# Reading a minibinder's interface with Sll1654

The starting design is a 78-residue minibinder that lays one strand alongside a strand of its target, the universal stress protein Sll1654 from Synechocystis sp.

Target sequence: MSINCWRSPNRAIGKSSGGVIMFKTILFPLDRSREARDAAQMVADLVKIHQSQLILLSVVEKNPPGQDHEAHGMDSPEAVAKLLEAAQAVFSQQGIATKTIEREGMASFTICDVADEVNADLIVMGCRGLGLTTEGVAESVTARVINLSPCPVLVVP

Starting binder sequence: MRAIVEVEDLDGKVKEVPAEVISSLERPEGDYALFKFLSEDPDYKNKLAFILKGKYASIIAPPNRKLFRVKSVRFLED

Structure prediction before any mutation:
């Protein structure tokens, strides 16, 4: 962890506008998808830059829709707990403390409800290969979160 | 510092949006810059984007939740 490089804040900040602390609480919803895994390093870097509280969320989907079940393996509390433990360890190896939250429900609604509950300043979602068609985007969890979110959503391609 | 950010919406419409760099770090392993859009276009007003280690990301904020992606960034020297 290069904390000392980041703890010289006035040295690295541009002079025209001064330093701005943007994201105090970041919510990072997790599943087993490649998109979530690919986003994790950007989340780690962002947390280091803004000294954010990082909250990891995983949602147990007891009644998954038959059409939107990608990256399932989230159908039991045990699977979700293992996912959160693994993710927490990855962030811990980089010196980042995390809080974990486990919920049951539909992913998109639950993500937005939790964001409101914890007063998140940013939700980070992976969205690899964001399609150019409205139909493809409209069916993704990421697109649904964007439409429902009470706070800004970072979309990681 | 100022930049021009090339963005694309879901309809494939490409546009250049002026932006202000509101936070940046220069590092040997890669640069970080956070951009605030200076556009009056309601689709891009008050939206943010950033670059980190050569990767772009877009930030979608209420009240206008239209998606966009960053295609390129050009920094303006002053």
């Amino acid at each position: 962890m290069s904390i000392n490089c980041w703890r010289s804040p006035n040295r690295a900040i541009g002079k025209s506008s001064g330093g701005v602390i943007m994201f105090k609480t970041i919510l990072f919803p997790l599943d087993r998808s490649r998109e979530a895994r690919d986003a994790a390093q950007m989340v780690a870097d962002l947390v280091k830059i803004h000294q954010s509280q990082l909250i990891l969320l995983s949602v147990v989907e007891k009644n998954p829709p038959g059409q939107d079940h990608e990256a399932h393996g989230m159908d039991s509390p045990e699977a979700v707990a293992k996912l959160l433990e693994a993710a927490q360890a990855v962030f811990s190896q980089q010196g980042i403390a995390t809080k974990t939250i486990e919920r049951e429900g539909m992913a998109s609604f639950t993500i937005c409800d939790v964001a409101d509950e914890v007063n998140a300043d940013l939700i980070v979602m992976g969205c690899r290969g964001l399609g150019l068609t409205t139909e493809g985007v409209a069916e993704s969890v990421t697109a649904r979160v964007i439409n429902l979110s009470p706070c800004p959503v970072l979309v990681v391609p | 510092m100022r930049a021009i950010v090339e963005v694309e919406d879901l309809d494939g419409k490409v546009k250049e949006v002026p932006a202000e760099v509101i936070s940046s770090l220069e590092r040997p392993e890669g640069d970080y810059a956070l951009f605030k859009f200076l556009s009056e276009d309601p689709d891009y007003k008050n939206k943010l984007a950033f670059i980190l280690k050569g990767k772009y990301a877009s930030i979608i904020a209420p009240p206008n939740r239209k998606l966009f992606r960053v295609k390129s960034v050009r920094f303006l020297e002053d």

Binder S58 and I60 form backbone hydrogen bonds with target V155 and V153. On one side of this pairing, binder Y32, F50, L52 and K53 meet the target helix that includes M42 through H50. On the other, binder R65 and L67 rest against target I146.

All structures and binding effects here, however plausible, are computed rather than measured. Each design is compared with the reference, the best design so far, and substitutions always refer to the binder.

## The binder's loops

Q: Binder K53 forms a salt bridge with target D45, and binder A61 touches target P152. Is the K53N+A61M design predicted to bind less well than the start?

A: No, it is predicted to bind better, and it becomes the reference. N53 hydrogen-bonds to target D45, M61 lies against target P152, and the binder shifts. Covering the proline more fully may help, but neither substitution is tested alone.

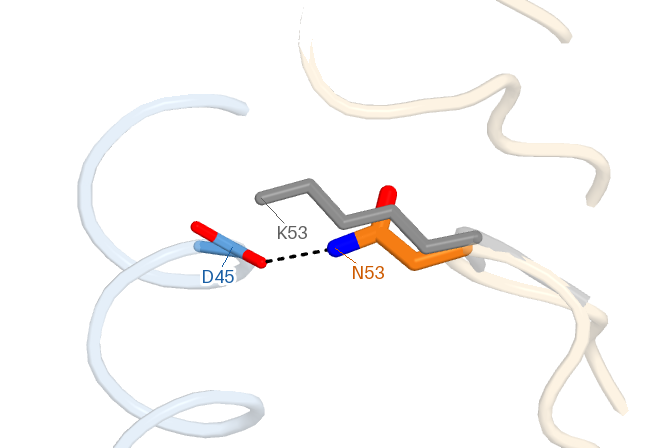
K53N beside target D45, with the old side chain gray, the new one orange and target residues blue. Each close-up shows one of several predicted models, with close polar atoms joined by dashes; the discussion ignores those that don't recur across predictions.

Q: Binder L10 rests against target V137. Would L10E hurt binding?

A: No, likely no real effect. The glutamate only grazes target L130 and L132, suggesting that the leucine's hydrophobic contact is dispensable.

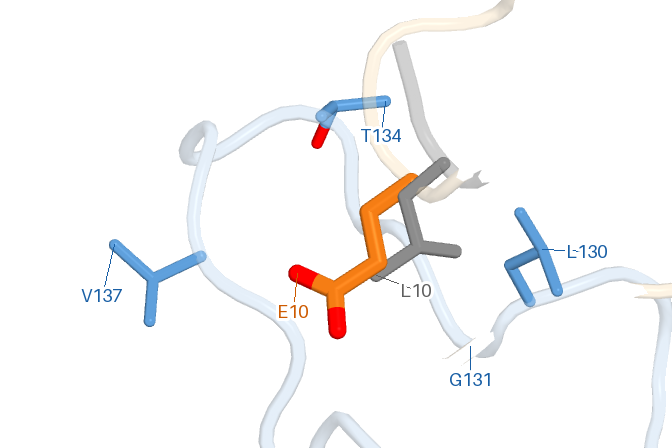
L10E with target L130, G131, T134 and V137.

## Across the binder's sheet

Q: Binder R27 forms a salt bridge with target D45. Is the R27N design a stronger binder?

A: No, it is modelled as equivalent. The bridge gives way to a backbone hydrogen bond with target N10, and new contacts with target A12 and I13 may compensate.

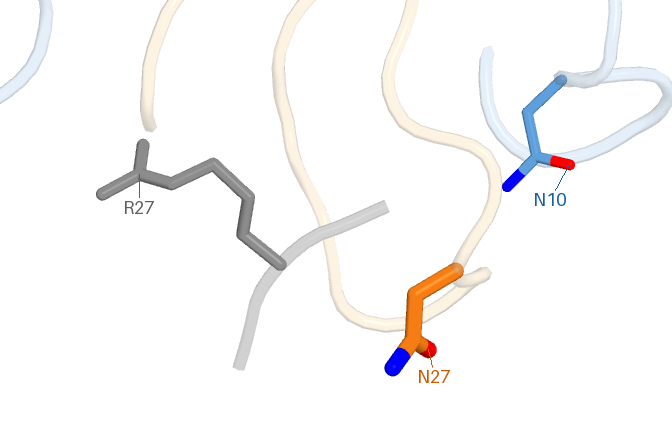
R27N near target N10, with the old binder overlaid on the new arrangement.

Q: Binder S24 brushes target P9, N10 and I13. What's the verdict on S24Q?

A: Unfavorable: weaker predicted binding. The binder moves, and glutamine only skims target C5. Such faint contacts do not explain the loss.

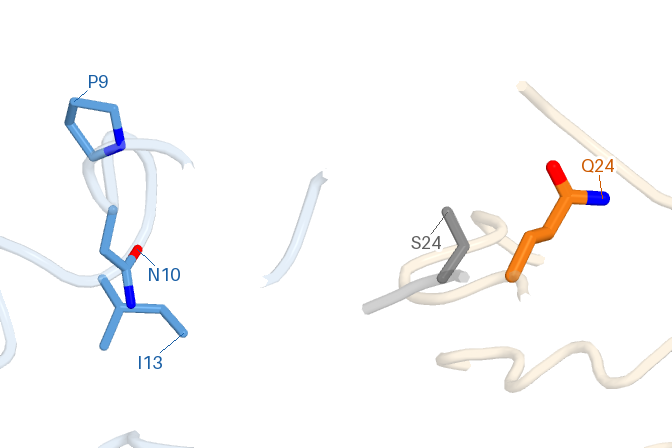
S24Q with target P9, N10 and I13.

Q: Binder S58 pairs its backbone with target V155. Is S58F predicted to make a better binder?

A: No, a worse one. Phenylalanine keeps the pairing and leans on target L132 and V155, but the binder loses its salt bridge to target D45 and its contact with target C151. Fitting the ring may displace the rest of the interface.

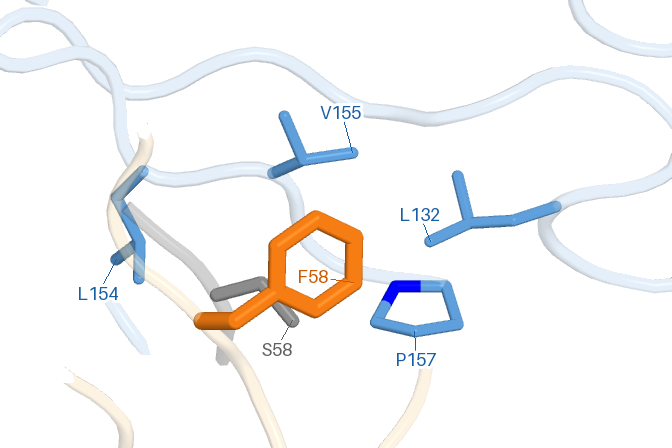
S58F with target L132, L154, V155 and P157.

Q: Binder E26 just reaches target N10. Does the E26S design bind less well than the reference?

A: Yes, it is predicted to bind less well. Serine grazes target G14 and K15. The same links to target D45 and C151 disappear as the binder shifts, so the cost may be indirect.

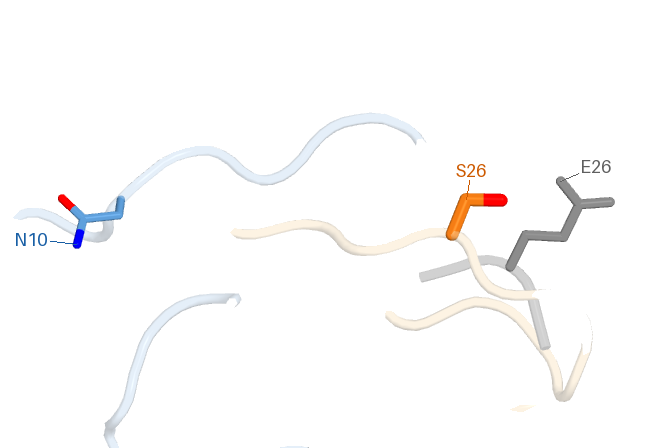
E26S near target N10.

Q: Binder L52 lies against target M42 and D45. Would L52N hurt binding?

A: No, no real effect is expected. Asparagine, similar in size, keeps both contacts and hydrogen-bonds to target D45, perhaps offsetting the lost hydrophobic surface.

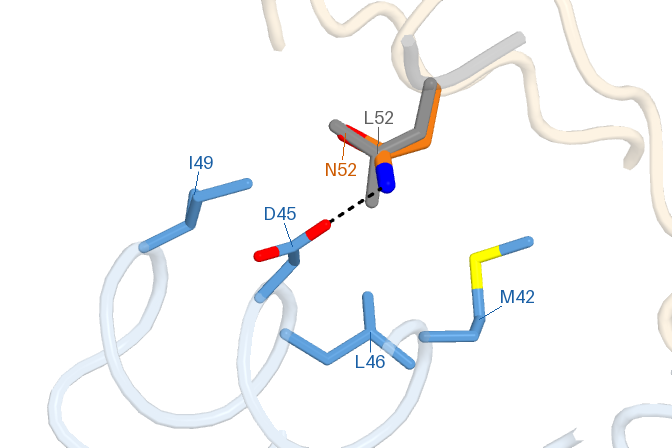
L52N with target M42, D45, L46 and I49.

Q: Binder L25 lightly touches target N10 and I49. Is the L25Y design a stronger binder?

A: No, it is computed to be weaker. Tyrosine contacts target A12, I13, G14 and I49, but binder L52 leaves target M42 and binder R65 loses its hydrogen bond to target I146. Those losses may outweigh the gains.

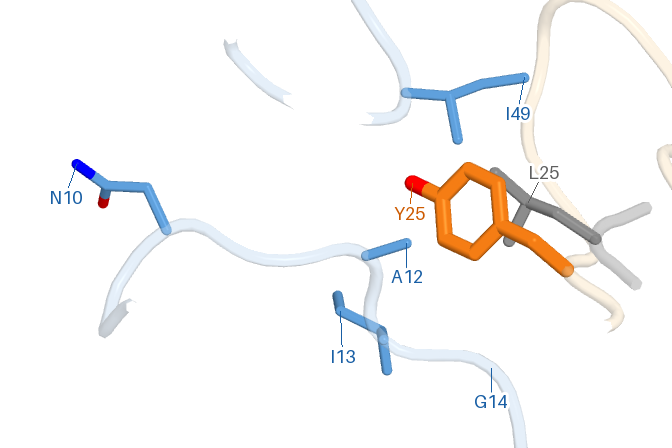
L25Y with target N10, A12, I13, G14 and I49.

## Around the strand pairing

Q: Binder E8 and D11 skim target L132 and T134, respectively. What's the verdict on E8L+D11Y?

A: Indifferent: no real predicted change. Y11 settles against target T134, while L8 hardly reaches target G131. Contacts lost with target M42 and C151 may cancel any gain.

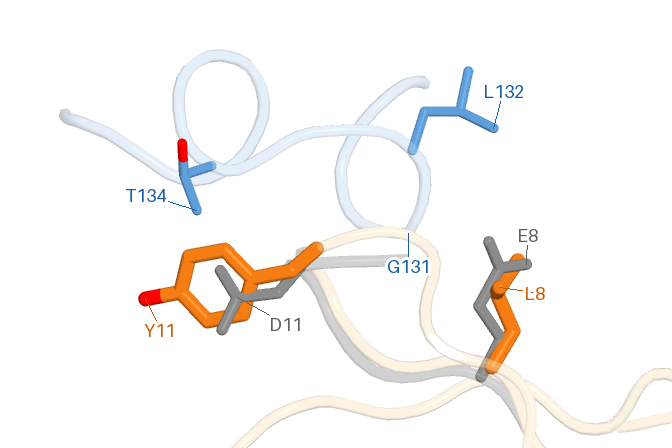
E8L+D11Y with target G131, L132 and T134.

Q: Binder M61 rests on target P152. Is M61V predicted to make a better binder?

A: Yes, and this design becomes the reference. Valine keeps the contact, and binder P62 now joins it on target P152. A compact, branched side chain may fit the proline ring more neatly than flexible methionine.

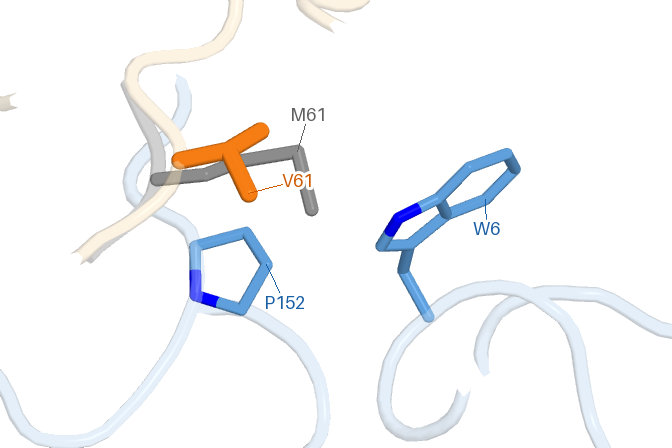
M61V with target W6 and P152.

## The target's helices and the surrounding rim

Q: Binder F50 sits among target M42, L46 and L154. Does the F50Y design bind less well than the reference?

A: No, it is predicted to bind better and is carried forward. Tyrosine contacts target F23, L46 and L154 and hydrogen-bonds to target H50. A ring with a hydroxyl seems to suit this hydrophobic patch with a polar edge.

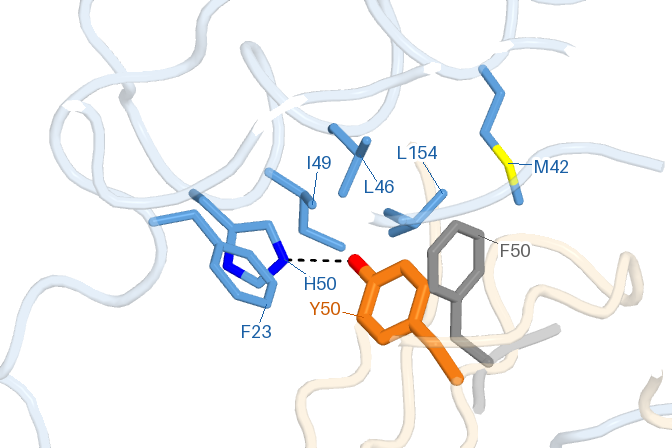
F50Y with target F23, M42, L46, I49, H50 and L154.

Q: Binder L10 touches target V137, while binder I60 touches target I146 and pairs with target V153. Would L10N+I60F hurt binding?

A: No, likely no real effect. N10 meets target G131 and L132. F60 preserves both of isoleucine's interactions and also reaches target V155, which may explain why it is tolerated.

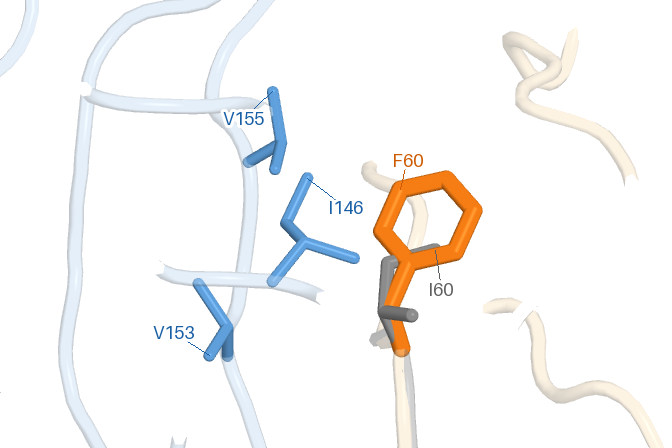
I60F with target I146, V153 and V155.

Q: In the current reference, binder S24 grazes target W6, I13 and G14. Does S24Q make a stronger binder here?

A: No, it is predicted to be equivalent, although glutamine now lies against target P9 and I13. Its earlier cost apparently depended on the surrounding design.

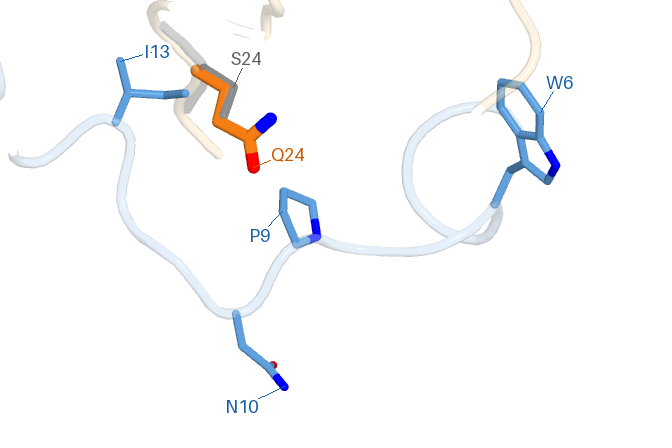
S24Q with target W6, P9, N10 and I13.

Q: Binder D31 brushes target I49, and binder L52 now spans target M42, D45, L46 and I49. What's the verdict on D31G+L52Y?

A: Unfavorable: weaker modelled binding. G31 makes a backbone hydrogen bond to target N4, but Y52 retains only target D45. The ring may be too bulky, though glycine could also loosen its strand.

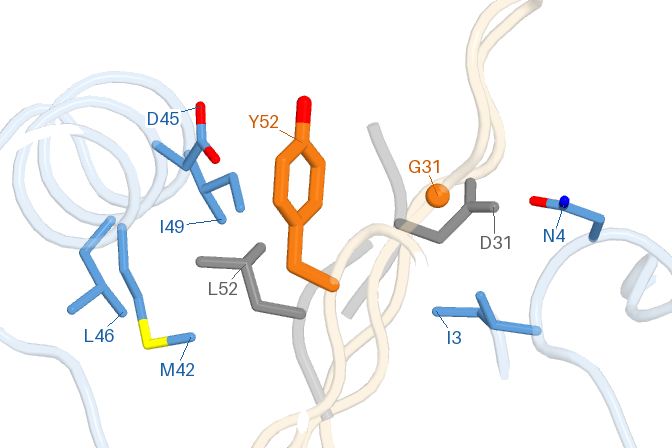
D31G+L52Y with target I3, N4, M42, D45, L46 and I49.

Q: Binder I60 touches target I146 and pairs with target V153, while binder F75 touches target W6. Is I60W+F75G predicted to make a better binder?

A: No, a far worse one. W60 contacts target F23, L122, P152 and V153, giving up target I146 and the backbone bond, while G75 pairs with target C5. Tryptophan may disrupt the strand pairing, and glycine may destabilize the binder's fold. Their shares cannot be separated.

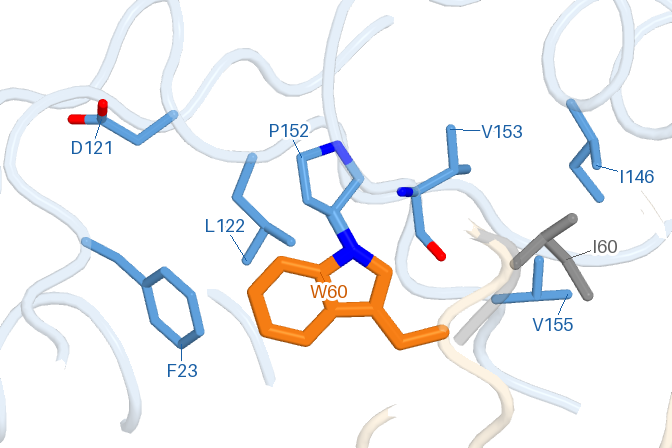
I60W with target F23, D121, L122, I146, P152, V153 and V155.

Q: Binder Y32 contacts target M22, I49 and H50, and binder R65 hydrogen-bonds to the backbone of target I146, N147 and S149. Does the Y32F+R65P design bind less well than the reference?

A: Probably yes, by prediction. F32 loses target M22, and P65 touches target I146 and N147 without hydrogen bonds. Proline cannot donate them, a plausible cause, though either substitution could matter.

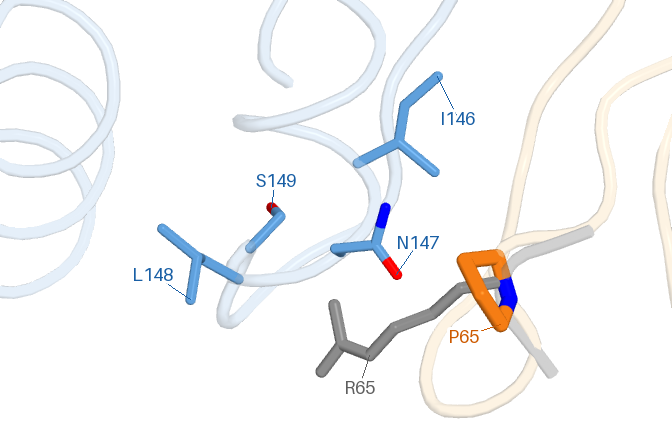
R65P with target I146, N147, L148 and S149.

Q: Binder loop residues K47 and N64 make no lasting contact with the target. Would K47N+N64G hurt binding?

A: No, it is actually predicted to help, and it becomes the reference. Neither new residue holds onto the target, so contacts do not explain the gain. Asparagine and glycine often suit turns and might ease the binder's loops.

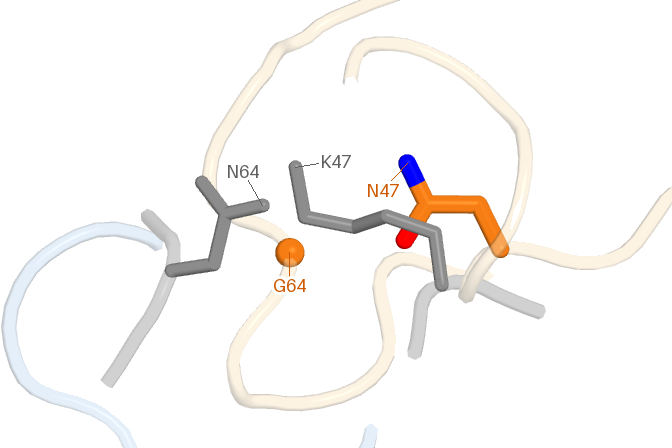
K47N+N64G, with no target residue close enough to draw.

Q: Binder L52 still spans target M42, D45, L46 and I49. Is the L52S design a stronger binder?

A: No, it is predicted to be weaker. Serine hydrogen-bonds to target D45, as asparagine did, but seems too short to keep the other helix contacts.

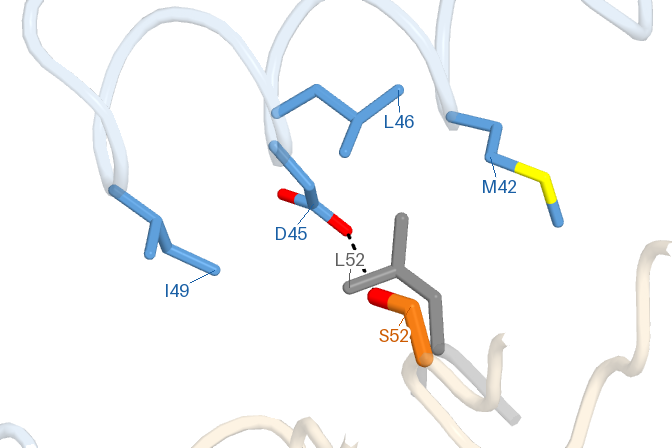
L52S with target M42, D45, L46 and I49.

## The whole interface

The best design carries K47N+F50Y+K53N+A61V+N64G. It is predicted to bind far better than the start, and its interface is modelled with confidence.

Final binder sequence: MRAIVEVEDLDGKVKEVPAEVISSLERPEGDYALFKFLSEDPDYKNNLAYILNGKYASIIVPPGRKLFRVKSVRFLED

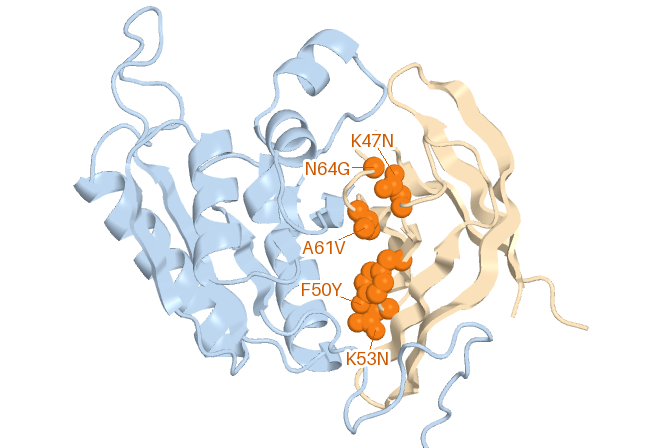
The final complex, with the target pale blue, the binder pale orange and side chains that differ from the start as orange spheres.

The predictions favor a binder that keeps positions 58 and 60 paired with target V155 and V153. Serine suits 58, and isoleucine suits 60, where phenylalanine also appears tolerable. Compact valine is favored at binder position 61, against target P152.

Along the target helix, they favor tyrosine at binder position 50, bonding to target H50, and a medium-sized side chain such as leucine at 52, reaching target M42. Binder Y32 and the hydrogen-bonding R65 are probably worth keeping. Binder N53, N47 and G64 are supported only as parts of paired substitutions.

The predictions discourage phenylalanine at binder position 58, tyrosine at 25, serine at 26 or 52, and the pairs D31G+L52Y and especially I60W+F75G. Extra contacts with the target's N-terminal stretch do not reliably improve predicted binding, so preserving the strand pairing and the fit against the helix comes first.